# Editing a minibinder against a DnaB-like helicase domain

The target is a DNA helicase DnaB-like N-terminal domain-containing protein from Phycisphaerae.

Target sequence: MTARPATPGGYKIPPYSVNDEKVLVGSMLERPEITDAVAAIVTDPDAFFRPEHGRLYRAILAARANGHAPDSATMLAALEAGGHLTTLGGLDGIRGMRDAAVDDDAALASARVIREKSLMRALIDVITEMLNDVYHAQDGFEAVLKRSKRQLTELGHASGVTKPRASRSKK

Starting binder sequence: WEELIRRFQRLFRAIGTEAVRRGEITPDIAETYIRYESESLRRRAGPDTPESRQRLERLFRLYLSLSGHLPPEDR

The two are predicted to dock like this:
Amino acid sequence: MTARPATPGGYKIPPYSVNDEKVLVGSMLERPEITDAVAAIVTDPDAFFRPEHGRLYRAILAARANGHAPDSATMLAALEAGGHLTTLGGLDGIRGMRDAAVDDDAALASARVIREKSLMRALIDVITEMLNDVYHAQDGFEAVLKRSKRQLTELGHASGVTKPRASRSKK
Amino acid sequence: WEELIRRFQRLFRAIGTEAVRRGEITPDIAETYIRYESESLRRRAGPDTPESRQRLERLFRLYLSLSGHLPPEDR
């Protein structure tokens, strides 16, 4: 009988970097002109571990699409609509994010960290679904393997690691 | 359906609380984790159907096994 405590090899908090998220969103608020470059890296607004950052990111993208700057009133309205008005500390929280802004190269580096963490979390979800499928599938190994390969391929396409043939752009 | 989602939320809270107790994360990160997982679960769950309920129930038991929090009535 071992004396080792259970649990450390079990489920862990998924990978994240809330500081990189703050830095990125703050930089976008200070310099909205980097928004298109950031959106090319963080293509999924659900990539943020802190949901309030994701809501602000969406609001910044929407403001940009409408030709508007992401002013503090619009940002507060986006947080209020999602029920998160107090979580970031309201206007003071938004100011704190602006104060965390960094230069463009550092902001884009943070965007890549956020994308990496988000893709690792998505991979955890795929692995968990594959485990669940293995334990409960009734249609045999080949069917399970095929679904597992499809899920991994779809994640690879969404990440930009591989390009799907059907998504070939016209140049 | 909301009761199943609340079961998941209680599990997420237990996981986050344990991680804080172990010094792995701060209380703020634990609360963030709970919100993150709850929102992620709702997106992944889709509509309330018998198939979705069965899938979520199986997923819940898997999370319990991975976390070490398997409840006694799970027999």

All structures and outcomes described here are computed predictions, plausible but untested by experiment.

## Variant 1: L4I/I5F/Y33F/H69V

Predicted affinity for L4I/I5F/Y33F/H69V goes up relative to the starting binder. Of the edited positions, only 33, in the binder's second helix, touches the target steadily. Without its hydroxyl, the ring still rests against target Tyr11, Ile13 and Pro14 but leaves Phe49. These contacts do not readily explain the gain. The variant becomes the parent sequence, on which further edits are made.

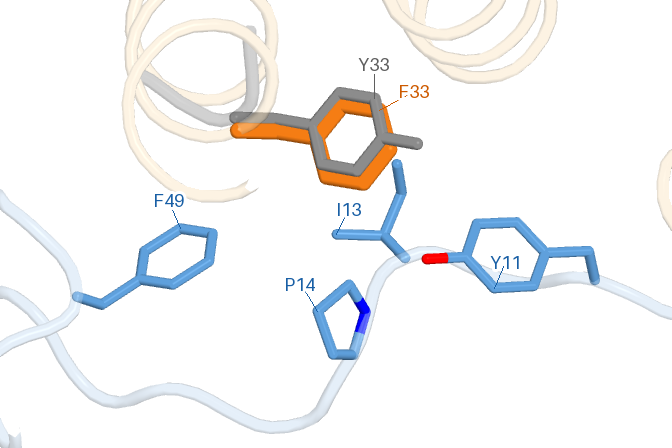
Y33F beside target Tyr11, Ile13, Pro14 and Phe49, with the old side chain gray, the new one orange and target residues blue. Here and below, any dashes link polar atoms that lie close in one sampled model; some don't hold up in repeat predictions, and the text doesn't count them.

## Variant 2: F33Y/R58Y/L66H/S67N

F33Y/R58Y/L66H/S67N is predicted to bind worse. Binder Tyr58 reaches more of the target, and Asn67 hydrogen-bonds to the backbone of target Tyr11. However, His66 loses the backbone hydrogen bonds that Leu66 makes with target Gly10 and Tyr11. Losing this grip on a target loop may outweigh the additions.

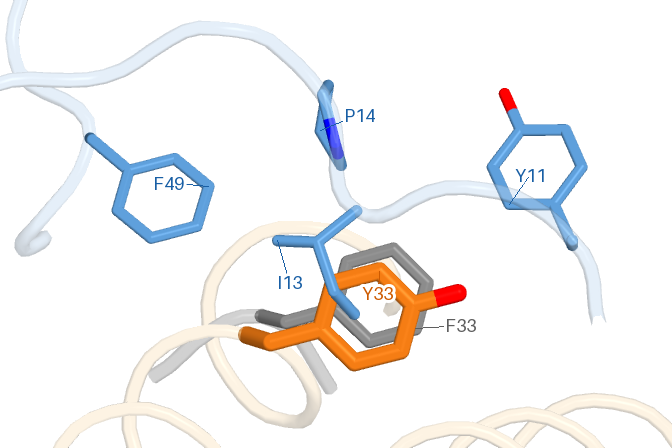
F33Y with target Tyr11, Ile13, Pro14 and Phe49.

## Variant 3: R21W/I29Y/R58L/L66I

When R21W/I29Y/R58L/L66I is modeled, the complex is strongly destabilized. The contacts change too little to say why: binder position 29 still meets target Tyr16 and Val18, position 58 still meets His136, and Ile66 keeps the backbone bond to Tyr11, though not to Gly10. Tyrosine may be too bulky for the site Ile29 fills.

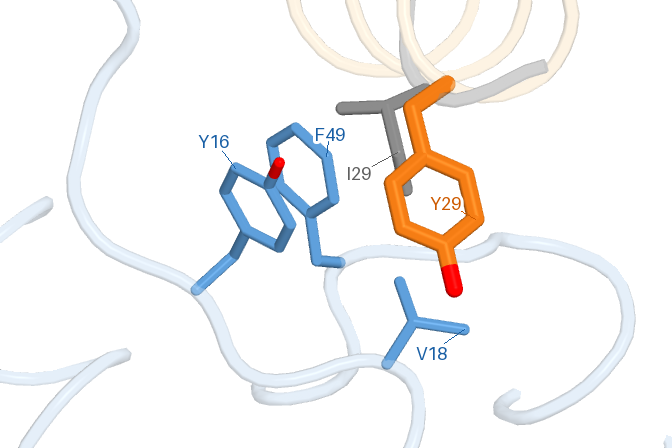
I29Y with target Tyr16, Val18 and Phe49.

## Variant 4: I25N/Y36F/R44E/L70R

I25N/Y36F/R44E/L70R is predicted to lower affinity sharply. The binder cannot be placed reliably, so only the old contacts offer clues. In the parent sequence, Ile25 lies against target Ile13, Tyr36 hydrogen-bonds to target Arg121, and Arg44 forms a salt bridge with target Asp125. The edits make the first polar, strip the second's hydroxyl and reverse the third's charge, and any of these could be costly.

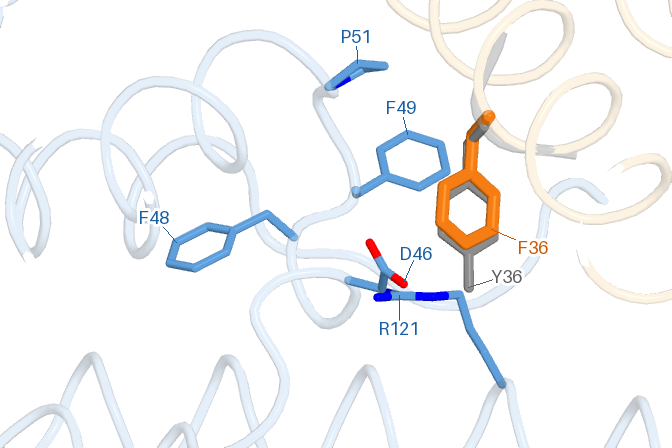
Y36F with target Asp46, Phe48, Phe49, Pro51 and Arg121.

## Variant 5: T32S/L59W/L62M/S67T

As a result of T32S/L59W/L62M/S67T, predicted affinity falls. Yet binder Ser32 hydrogen-bonds to target Arg50, Trp59 bonds to target Glu129, Met62 extends to target Tyr135, and Thr67 settles against target Tyr11. These added contacts leave the loss unexplained.

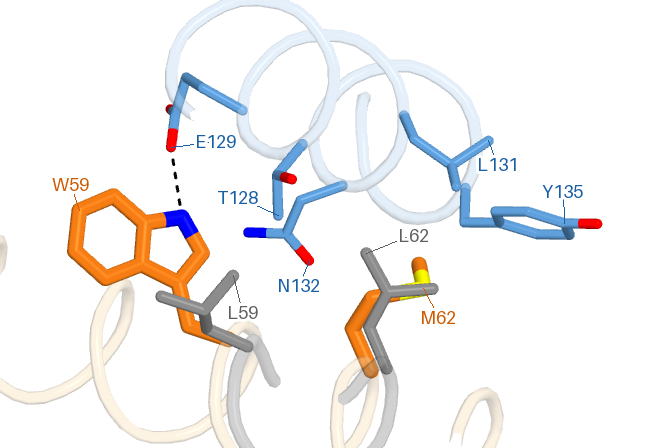
L59W/L62M with target Thr128, Glu129, Leu131, Asn132 and Tyr135.

## Variant 6: I4L/F33Y/V69H

Judged against the parent sequence, the modeled hold of I4L/F33Y/V69H is neither firmer nor looser. Binder Tyr33 trades target Tyr11 for Phe49, and binder Glu39 gains a salt bridge to target Arg55.

This variant differs from the starting binder only by I5F, which suggests that Phe5 supplies the first gain. Having no steady target contact, it may act through the binder's own fold. The parent sequence remains variant 1.

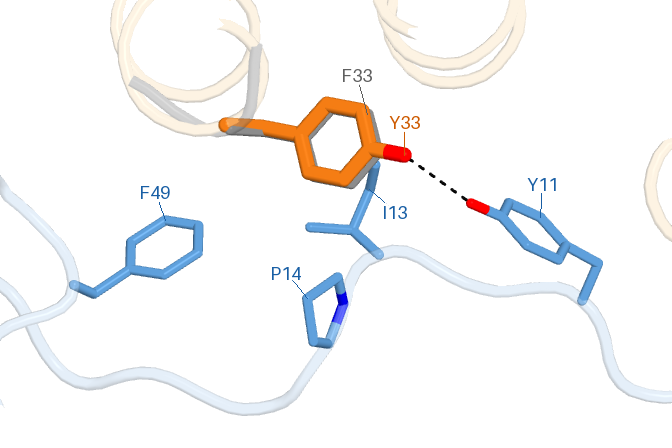
F33Y beside target Tyr11, Ile13, Pro14 and Phe49.

## Variant 7: T32S/R58G/L66Q

Predicted affinity for T32S/R58G/L66Q rises. Binder Ser32 keeps target Phe49 but releases Arg50, Gly58 largely withdraws from target His136, and Gln66 retains the backbone bond to target Tyr11. Elsewhere, binder Tyr36 and Leu59 gain contact with target Phe48 and Glu129, respectively. Smaller side chains may let the helices settle more comfortably, though no single edit can be credited. This becomes the parent sequence.

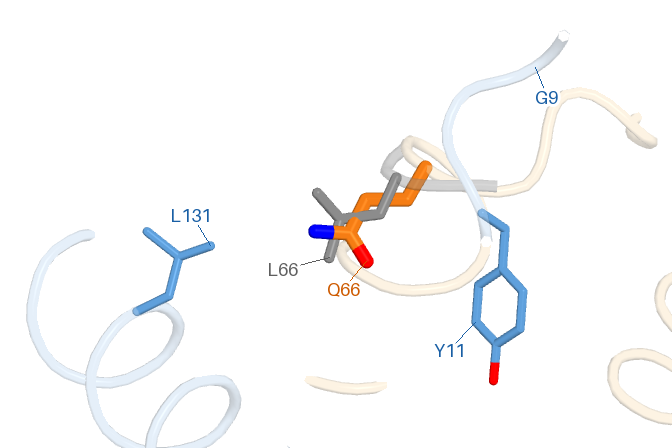
L66Q with target Gly9, Tyr11 and Leu131.

## Variant 8: F33L/G58Q/L62I/Q66N

F33L/G58Q/L62I/Q66N is expected to bind much worse. In the parent sequence, Phe33 now spans target Tyr11, Ile13, Pro14 and Phe49, whereas the smaller leucine reaches only Pro14 and Phe49. Binder Asn66 also loses the backbone bond to target Tyr11, although Ser67 picks one up. A poorer fit along this target loop is a plausible cause.

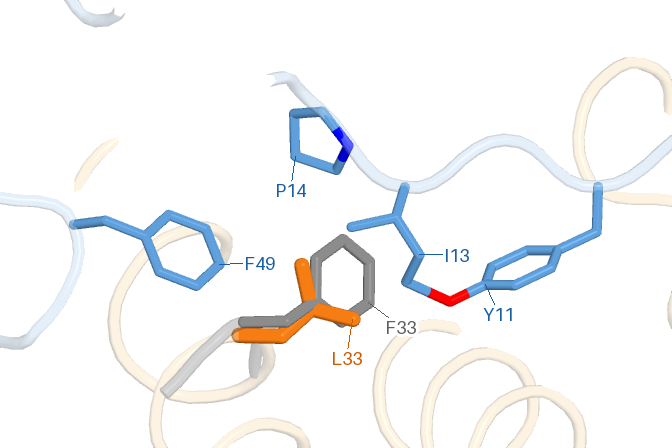
F33L with target Tyr11, Ile13, Pro14 and Phe49.

## Variant 9: S32L/F33L/G58S/Y63W

When S32L/F33L/G58S/Y63W is modeled, the complex is destabilized. Binder Leu33 again misses target Tyr11 and Ile13, and Trp63 gives up Tyr11 as well. New contacts from Leu32 to target Arg50, and from Ser58 to target Asn132 and His136, apparently do not compensate. The repeated loss supports, without proving, a preference for an aromatic ring at binder position 33.

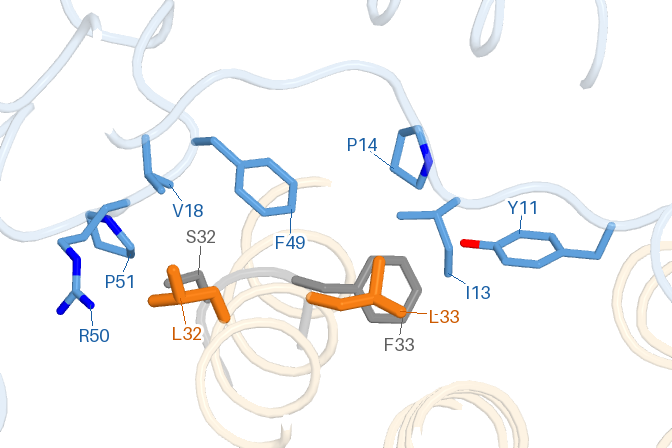
S32L/F33L with target residues including Tyr11, Ile13, Pro14, Phe49 and Arg50.

## Variant 10: I15V/E24V/I29V/L62Y

I15V/E24V/I29V/L62Y is predicted to be strongly affinity-lowering. Binder Val15 still reaches target Tyr11, but Val29, a carbon smaller than isoleucine, loses target Val18. Binder Tyr62 keeps target Leu131 while shifting from Asn132 to Thr128. An underfilled hydrophobic site at 29 or excess bulk at 62 could be responsible.

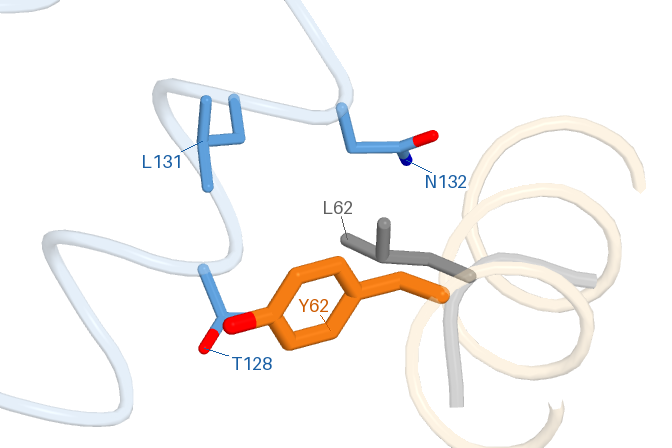
L62Y with target Thr128, Leu131 and Asn132.

## Variant 11: E24D/I25L/F33Y/Y36N

With E24D/I25L/F33Y/Y36N, much predicted affinity is lost. Binder Tyr36 lies against target Phe48, Phe49 and Arg121 and hydrogen-bonds to the arginine, while asparagine offers only a bond to the Phe49 backbone. Along the same helix, binder Arg35 loses its salt bridge to target Glu52, and Glu39 leaves target Pro51. The ring probably helps seat this whole stretch.

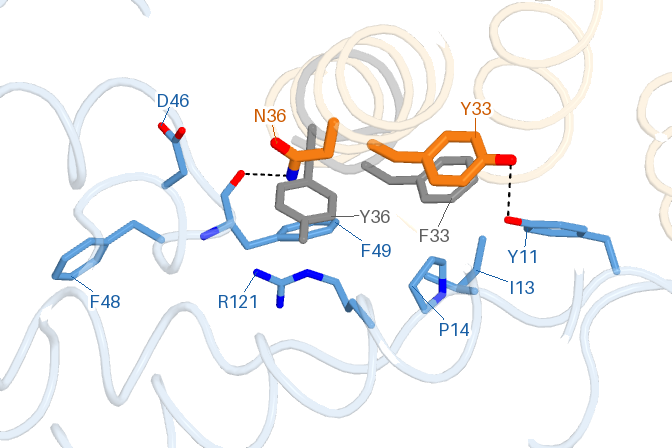
F33Y/Y36N with target residues including Tyr11, Pro14, Phe48, Phe49 and Arg121.

## Variant 12: E24L/R43H/R55V/G58L

Compared with the parent sequence, E24L/R43H/R55V/G58L has a far looser modeled hold. The salt bridges from binder Arg43 to target Asp46 and from binder Arg55 to target Glu129 both disappear. Histidine is shorter and mostly uncharged, and valine cannot pair with an acid. Leu58 gains contact with target His136, but the lost charge pairs likely matter more.

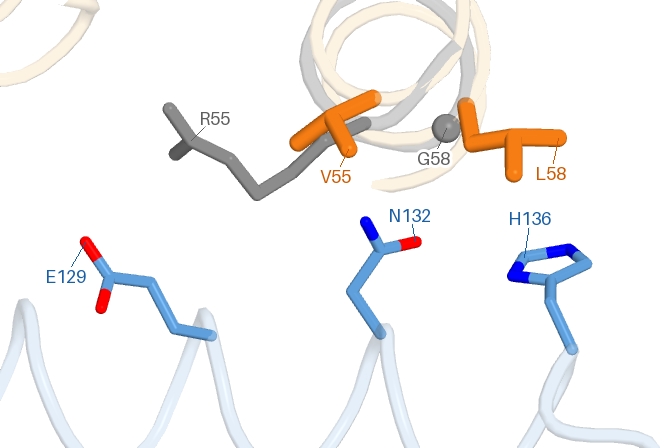
R55V/G58L with target Glu129, Asn132 and His136.

## Variant 13: W1M/Q9R/E37Q/S40N

Predicted affinity for W1M/Q9R/E37Q/S40N goes up. Binder Glu37 sits close to target Asp125, a like charge; neutral glutamine removes that repulsion and hydrogen-bonds to target Tyr11. Binder Asn40 reaches far enough to bond with Asp125, which serine only grazes. Positions 1 and 9 make no lasting target contact, so the amides are the likelier contributors, although neither is tested alone. All four edits enter the parent sequence.

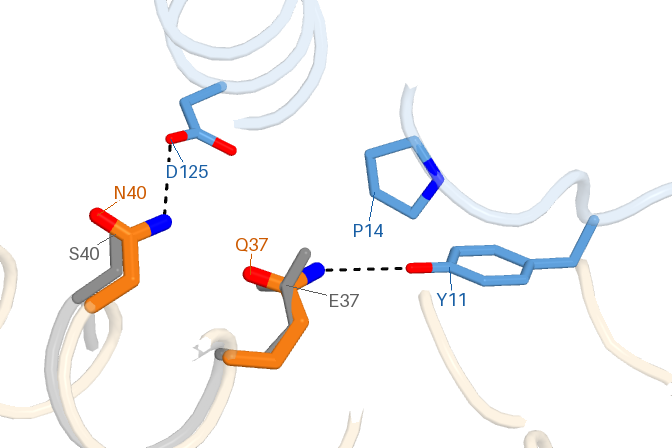
E37Q/S40N with target Tyr11, Pro14 and Asp125.

## Variant 14: R22W/R55Q/G58S/L59G

For R22W/R55Q/G58S/L59G, much weaker binding is expected. Binder Trp22 exchanges target Pro8 for Ala3, Arg4 and Pro5. Gln55 keeps a backbone hydrogen bond with target Asn132 but loses the Glu129 salt bridge, and Gly59 gives up leucine's close fit against both residues. A glycine here may also weaken the binder's third helix.

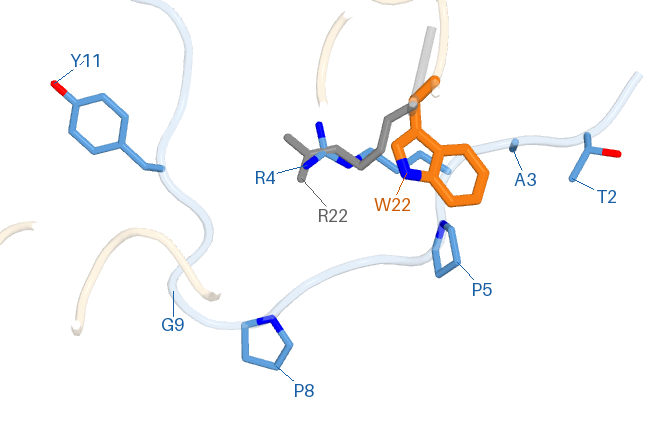
R22W with target residues including Ala3, Arg4, Pro5 and Pro8.

## Variant 15: M1L/F33Y/N40S/G58R

Modeling M1L/F33Y/N40S/G58R gives a less stable complex. Binder Tyr33 keeps the partners of phenylalanine, and Arg58 regains target His136, but Ser40 loses the hydrogen bond to target Asp125. Since tyrosine appears tolerated in variant 6, the lost bond or the return of a large residue at 58 is the likelier cause.

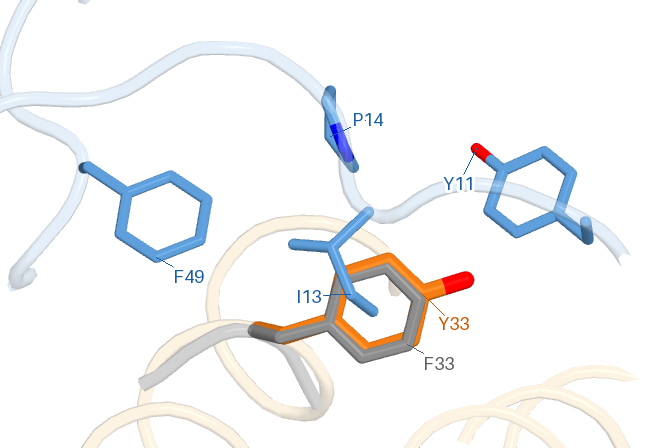
F33Y among target Tyr11, Ile13, Pro14 and Phe49.

## What this target wants from a binder

The best design is variant 13, predicted to bind far better than the starting binder. It carries W1M/L4I/I5F/Q9R/T32S/Y33F/E37Q/S40N/R58G/L66Q/H69V.

Final binder sequence: MEEIFRRFRRLFRAIGTEAVRRGEITPDIAESFIRYQSENLRRRAGPDTPESRQRLEGLFRLYLSQSGVLPPEDR

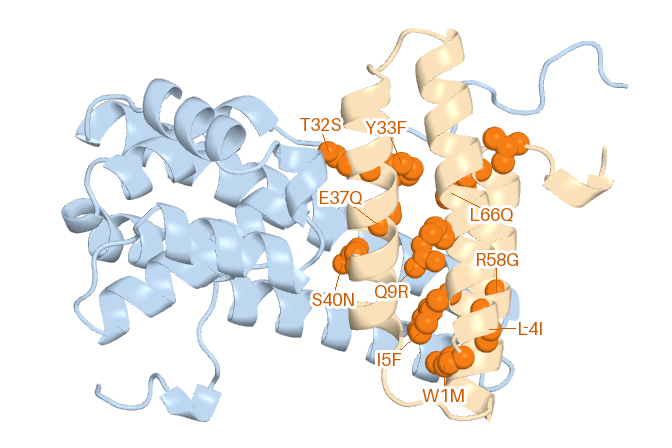
The final complex, with the target pale blue, the binder pale orange and side chains that differ from the start as orange spheres.

The predictions favor a hydrophobic center on the binder's second helix: isoleucine at 29 against target Tyr16 and Val18, an aromatic ring at 33 between the target's Tyr11 loop and Phe49, and tyrosine at 36 against target Phe49 and Arg121.

Around this center, they favor binder arginines at 43, 44 and 55 facing target Asp46, Asp125 and Glu129, with neutral amides at 37 and 40 bonding to target Tyr11 and Asp125. On the third helix, they favor leucines at 59 and 62 near target Asn132, and a residue at 66 that preserves backbone pairing with target Tyr11. Binder Phe5 appears to help from outside the interface.

The predictions argue against shrinking the binder's rings at 33 and 36, removing its salt-bridging arginines, or placing an acid near target Asp125. Extra contact alone is no guide, since no variant that reaches target His136 with a new side chain at 58 improves on its parent sequence. Because the edits come in groups, each of these preferences remains an inference.